# Nanobody design against a YbaB/EbfC family protein

The target is a bacterial nucleoid-associated protein of the YbaB/EbfC family.

Target sequence: MLDKMKELWEMKRQMDEIKKELDAVTLESEDNYVRVGISGSQEIKSVFIKVELPSADKAKLEASLAETINRAVKQSQKAAAEKMSKLSGFKLPGQA

Starting nanobody, numbered sequentially along the chain: EVQLVESGGGLVQAGGSLRLSCVASGINIGITMPAWYRQPPGNERDWVATIFRDRTLYADSVKGRFTVSRDNAKNTLYLQMNSLEPEDTATYYCWDYLFNIWGQGTLVTVSS

A model of the two together, with the target as the first chain:
Amino acid sequence: MLDKMKELWEMKRQMDEIKKELDAVTLESEDNYVRVGISGSQEIKSVFIKVELPSADKAKLEASLAETINRAVKQSQKAAAEKMSKLSGFKLPGQA
Amino acid sequence: EVQLVESGGGLVQAGGSLRLSCVASGINIGITMPAWYRQPPGNERDWVATIFRDRTLYADSVKGRFTVSRDNAKNTLYLQMNSLEPEDTATYYCWDYLFNIWGQGTLVTVSS
């Protein structure tokens, strides 16, 4: 029972090291209304609204944000997949 | 884009077997940490099995009956389920720890 929990923790720790390398990958996606920053681990880092809110069309802004976030997620997935492809020949510490 | 798609669920009699598949695209399943989860009707998702590199780990409720494996050439994760019991009835999900991505699920119903 304790050995299973230690084994799961070690597997998660090794994967967390890889996730940290993906966090170092940064990307931006934007349109006329918003700019979204995202990491290679799909963490939203920033949202910037480019238009003045008092005069902004709420529906267009909301649609623009959803579309831009979805593009950012897809870009993050692609960049992470490319980086993981390069890491596939990499031996991680943890097995002697 | 990164996707996980489960298949192989269905209706099976108690004591029977099923093999579930999870086809990955956009990632190399051989270098991530994929897992199987299941959600019994009216309950929360429960962890079932994980594979990472050459190591596998199972929930106590399925150990000895279920086997997780993968075929890197087909980029596919498998769950072989033997000696099925009605308590194994659930929607089974494929999940990847690295991308925090879920598949759509495949329903397994085990009748008595």

All structures and binding outcomes here are computed, and none has been measured.

## Round 1

The variant with binder phenylalanine 99 to aspartate, in CDR3, is predicted to bind worse than the starting design. Neither molecule settles into a reliable pose, so contacts cannot explain the difference. The starting sequence remains the working design.

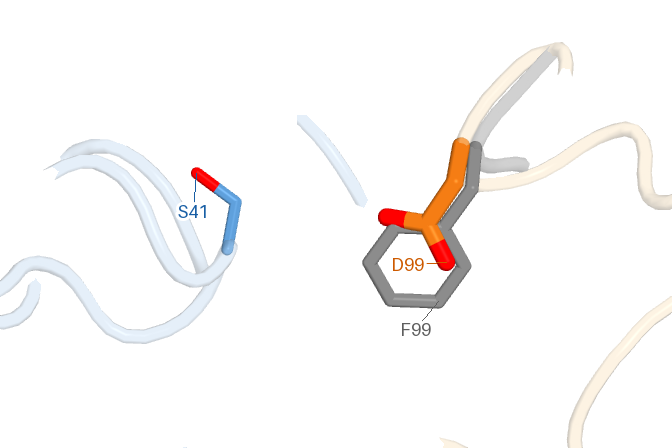
Phenylalanine 99 to aspartate near target Ser41, with the old binder laid onto the new pose (old side chain gray, new orange, target blue). Only one of the repeated predictions is pictured each time, with dashes for its possible hydrogen bonds; the text follows the consensus of the predictions, so the two can differ.

## Round 2

The binder bearing leucine 98 to tyrosine and phenylalanine 99 to isoleucine, both in CDR3, is predicted to stick far better.

A credible pose now emerges. Tyr98 hydrogen-bonds to the backbone of target Met15 and lies against target Ile18, Leu22 and Met84, a nonpolar surface well suited to an aromatic ring. Ile99 rests on target Gln77, Ala80 and Ala81, while its backbone hydrogen-bonds to target Gln42. The mutations share the credit, and both enter the working design.

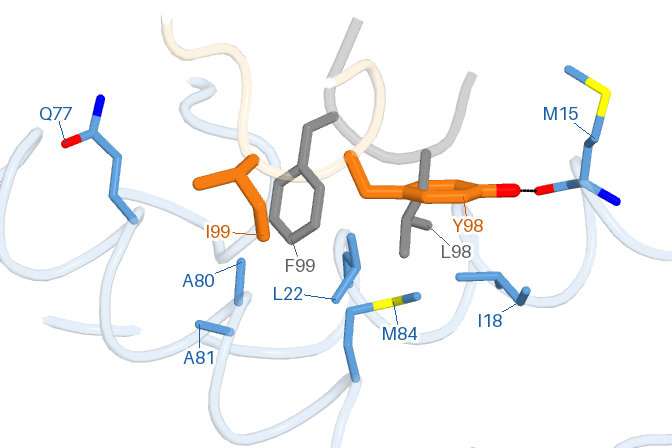
Leucine 98 to tyrosine and phenylalanine 99 to isoleucine, with target Met15, Ile18, Leu22, Gln77, Ala80, Ala81 and Met84.

## Round 3

With isoleucine 31 to glycine in CDR1, predicted binding strength is higher than for the working design.

Ile31 sits against target Met84, Ser85 and Ser88, whereas glycine only grazes target Met84, Ser88 and Phe90. The gain appears nearby: binder Asn28 now meets target Phe90 and Lys91 and hydrogen-bonds to the Lys91 backbone. Removing a branched side chain probably gives CDR1 the room or flexibility to reach this target loop. Gly31 is kept.

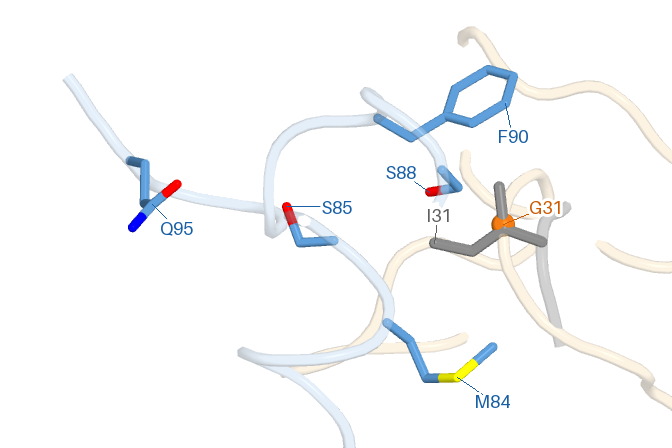
Isoleucine 31 to glycine, with target Met84, Ser85, Ser88 and Phe90.

## Round 4

The glycine 30 to glutamate variant is predicted to bind the target worse.

Either residue at this CDR1 position only brushes target Phe90, but with glutamate, binder Asn28 loses its packing against that ring. A larger, charged residue may shift the loop while offering little in return. Gly30 stays.

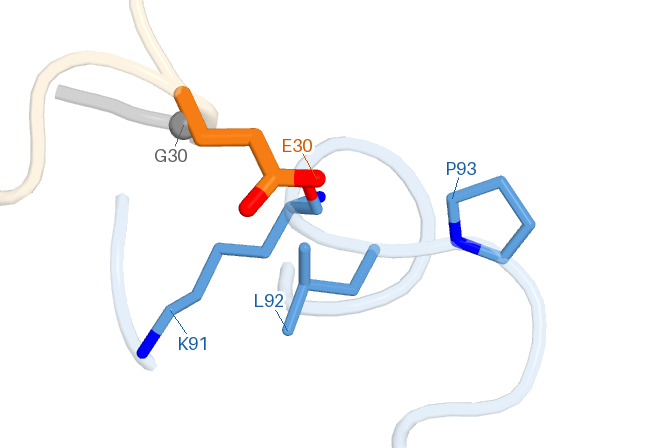
Glycine 30 to glutamate, with target Lys91, Leu92 and Pro93.

## Round 5

The binder bearing threonine 32 to arginine, in CDR1, is expected to stick far worse than the working design.

Thr32 nestles against target Met84, and with arginine the model no longer finds a dependable pose. A long, charged side chain is probably hard to fit against this nonpolar helix surface. Thr32 is retained.

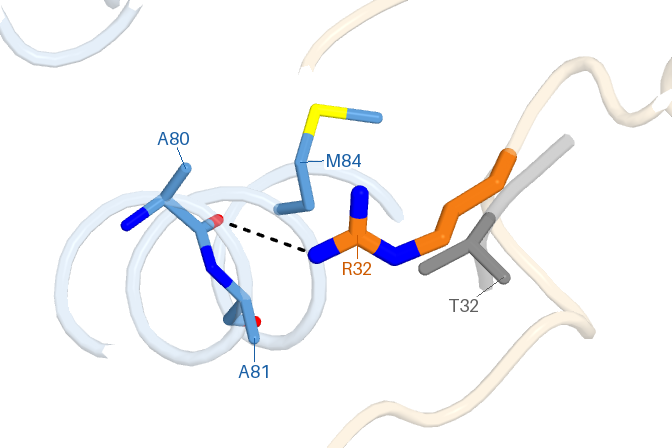
Threonine 32 to arginine, with target Ala80, Ala81 and Met84.

## Round 6

For tyrosine 98 to asparagine, computed binding strength is far lower.

Asparagine keeps contact with target Met84 but gives up target Ile18, Leu22 and the hydrogen bond to the Met15 backbone. CDR2 loosens too: binder Phe52, Arg53 and Arg55 lose packing on target Met15, Gln14 and Met11, respectively. The tyrosine appears to seat the wider interface in a way that a short, polar residue cannot, and it stays.

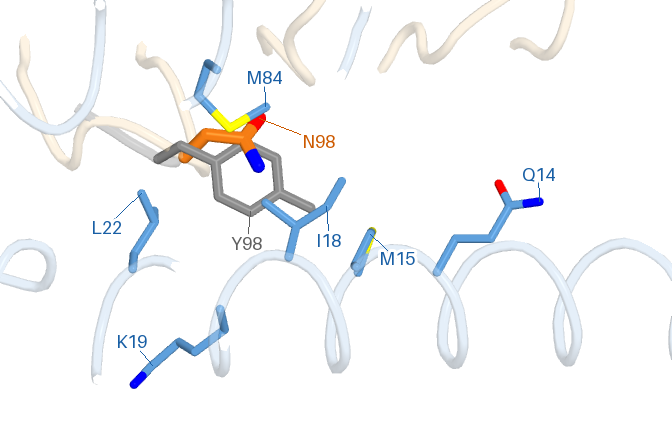
Tyrosine 98 to asparagine, with target Gln14, Met15, Ile18, Lys19, Leu22 and Met84.

## Round 7

The variant combining asparagine 28 to leucine in CDR1 with phenylalanine 52 to arginine in CDR2 is predicted to bind far worse.

Its pose is too uncertain to read. In the working design, Asn28 holds the target loop at Phe90 and Lys91, while Phe52 covers target Met11, Gln14, Met15 and Ile18. Leucine cannot form a side-chain hydrogen bond, and arginine brings charge to a mostly nonpolar patch. Either could be responsible, and both are dropped.

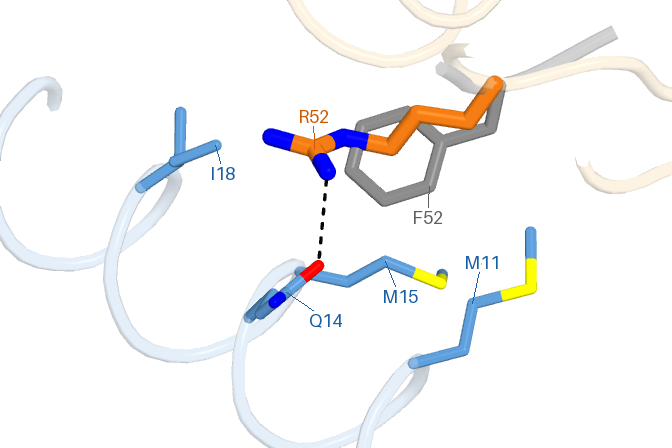
Phenylalanine 52 to arginine, with target Met11, Gln14, Met15 and Ile18.

## Round 8

The binder bearing glycine 31 to alanine and arginine 53 to tyrosine is modelled as sticking less well.

In CDR2, Arg53 lies along target Gln14 and hydrogen-bonds to it, whereas tyrosine merely skims target Gln14, Ile18, Lys91 and Leu92. Ala31 stays lightly in touch with target Met84 and Ser88, but binder Asn28 loses its hold on target Phe90 and Lys91. That hold is also absent with Ile31, suggesting that it needs glycine, though the two mutations cannot be separated here. Neither is kept.

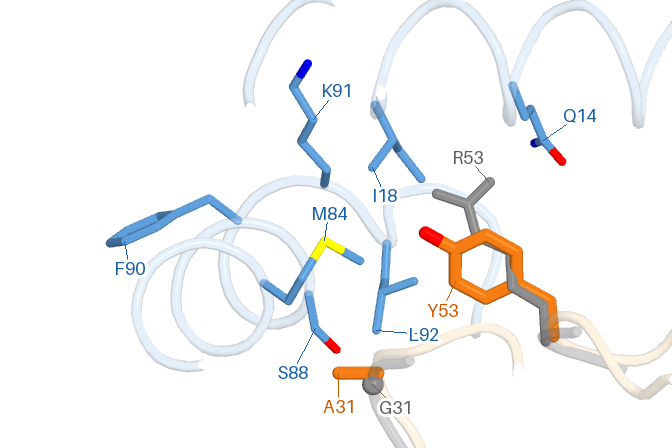
Arginine 53 to tyrosine and glycine 31 to alanine, with target Gln14, Ile18, Met84, Ser88, Phe90, Lys91 and Leu92.

## Round 9

With isoleucine 27 to methionine in CDR1, predicted binding strength is higher.

Both side chains make only glancing contact with target Ala81, Leu92 and Pro93, so local contacts do not explain the gain. In CDR3, however, the backbone of binder Asn100 gains a hydrogen bond to target Gln77. The flexible methionine may let the nanobody settle slightly differently. Met27 joins the working design.

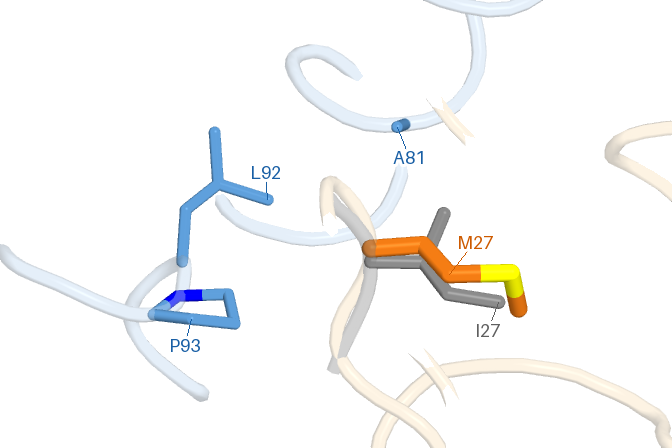
Isoleucine 27 to methionine, with target Ala81, Leu92 and Pro93.

## Round 10

The variant with asparagine 28 to leucine alone is predicted to bind far worse.

No reliable pose remains, so this mutation is damaging even with binder Phe52 in place. Leucine is similar in size but lacks the polar amide, which suggests that the hydrogen bond to the target Lys91 backbone matters beyond simple packing on Phe90 and Lys91. Asn28 stays.

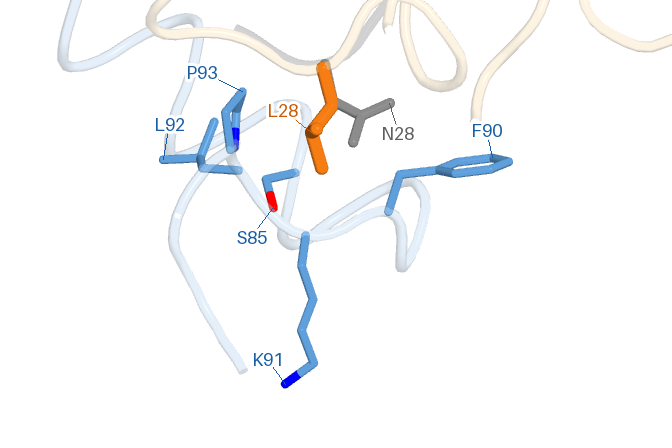
Asparagine 28 to leucine, laid onto the earlier design's pose, with target Ser85, Phe90, Lys91, Leu92 and Pro93.

## Round 11

The binder bearing threonine 32 to arginine, now alongside Met27, is expected to stick far worse.

As in round 5, replacing the compact side chain on target Met84 leaves the pose unresolved. The repeat supports the inference that this site tolerates bulk or charge poorly, without telling the two apart. Thr32 remains.

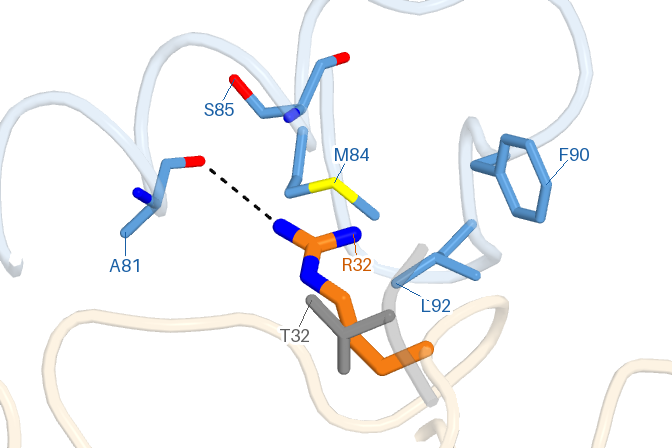
Threonine 32 to arginine, with target Ala81, Met84, Ser85, Phe90 and Leu92.

## Round 12

For methionine 33 to leucine in CDR1, computed binding strength is lower.

Both residues press against target Met15, so the contacts offer no clear explanation. The unbranched methionine may simply mould to that surface better, and it is retained.

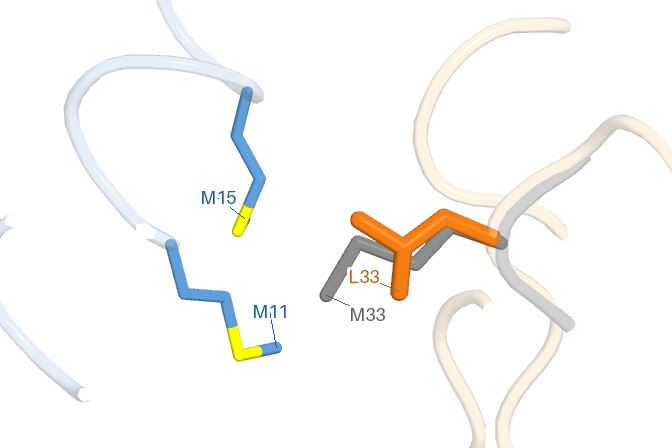
Methionine 33 to leucine, with target Met11 and Met15.

## Round 13

The arginine 55 to lysine variant, in CDR2, is predicted to bind about as well as the working design.

Lysine preserves the salt bridge with target Glu7 and leans on that residue instead of target Met11. The positive charge seems to matter more than which side chain carries it. With no clear gain, Arg55 stays.

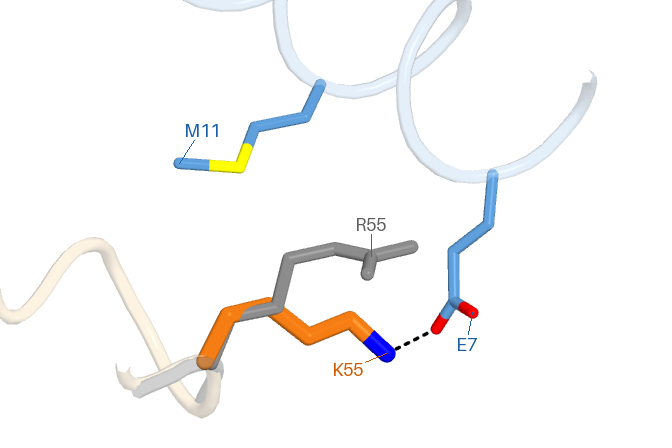
Arginine 55 to lysine, with target Glu7 and Met11.

## Round 14

The binder bearing tyrosine 98 to methionine is modelled as sticking worse.

Methionine lies against target Met15, Ile18 and Met84, but lacks tyrosine's hydrogen bond to the Met15 backbone and its reach to target Lys19 and Leu22. Binder Tyr97 picks up packing and a backbone hydrogen bond with target Lys19, while binder Arg53 and Arg55 lose packing on target Gln14 and Met11. Nonpolar bulk probably explains why the penalty is milder than for asparagine, yet it does not fully replace the ring and hydroxyl. Tyr98 stays.

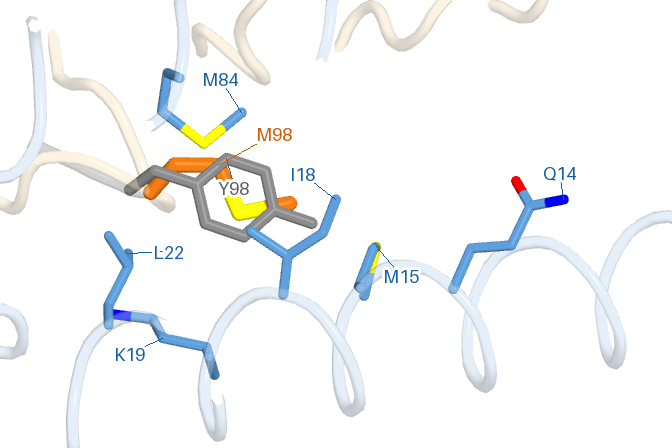
Tyrosine 98 to methionine, with target Gln14, Met15, Ile18, Lys19, Leu22 and Met84.

## Round 15

With tyrosine 97 to histidine in CDR3, predicted binding strength is about level with the working design.

Tyr97 rests on target Met15, which the smaller histidine hardly reaches. This contact appears to contribute little, perhaps because binder Met33, Phe52 and Tyr98 also engage that residue. The working design is unchanged.

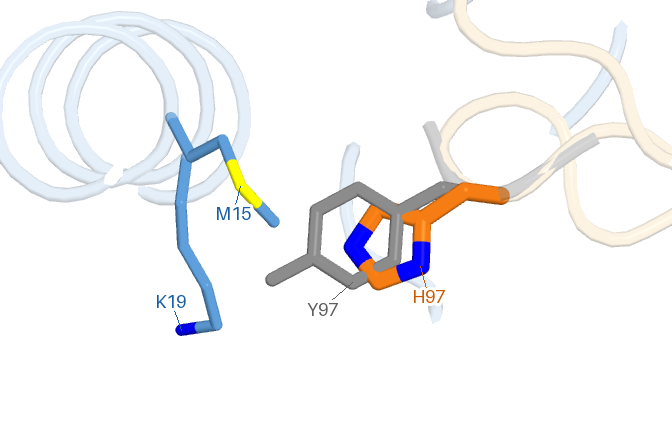
Tyrosine 97 to histidine, with target Met15 and Lys19.

## Round 16

The variant combining glycine 30 to isoleucine with arginine 53 to asparagine is predicted to bind far worse.

The model cannot place it with confidence. Isoleucine may crowd CDR1 near target Phe90, and asparagine may be too short to reproduce arginine's hydrogen bond and packing with target Gln14. Their separate effects are unknown, and neither is carried forward.

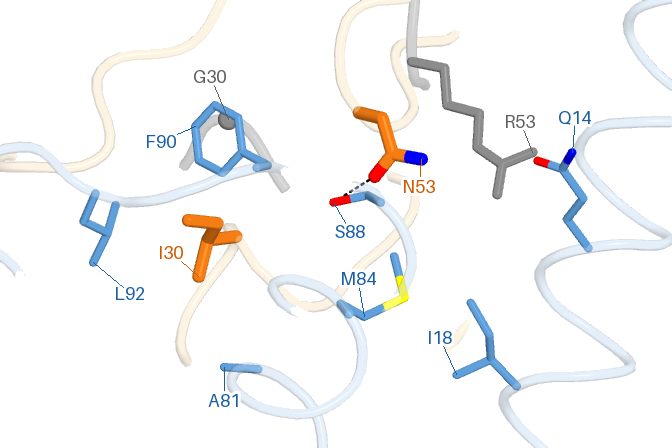
Arginine 53 to asparagine and glycine 30 to isoleucine, with target Gln14, Ile18, Met84, Ser88, Phe90 and Leu92.

## The final design

The best design overall comes from round 9 and carries Met27, Gly31, Tyr98 and Ile99. It has a confidently modelled interface and is predicted to bind far better than the start.

Final sequence: EVQLVESGGGLVQAGGSLRLSCVASGMNIGGTMPAWYRQPPGNERDWVATIFRDRTLYADSVKGRFTVSRDNAKNTLYLQMNSLEPEDTATYYCWDYYINIWGQGTLVTVSS

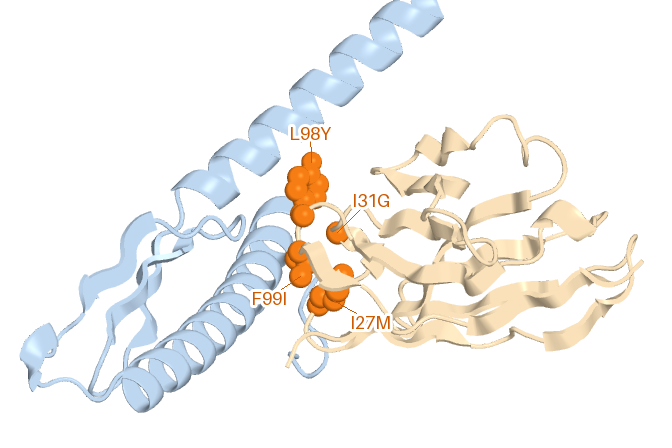
The final complex, target pale blue and binder pale orange, with side chains that differ from the start as orange spheres.

## What the target wants from a binder

The predictions favor covering the target's nonpolar helical surface, with hydrogen bonds to secure the fit. In CDR3, binder position 98 prefers tyrosine, which spans target Ile18, Lys19, Leu22 and Met84 and bonds to the Met15 backbone. Beside it, nonpolar Ile99 fits over target Ala80 and Ala81, and binder Asn100 hydrogen-bonds to target Gln42 and Gln77.

In CDR1, they favor polar Asn28 for the target Lys91 backbone, glycines at 30 and 31, compact Thr32 against target Met84, and flexible methionines at 27 and 33.

In CDR2, aromatic Phe52 covers target Met11, Met15 and Ile18, and Arg53 bonds to target Gln14, although neither is tested alone. Either arginine or lysine serves at 55, opposite target Glu7.

The predictions argue against arginine at binder position 32, leucine at 28 or 33, added bulk at 30 or 31, and giving up the tyrosine at 98, especially for a small polar residue.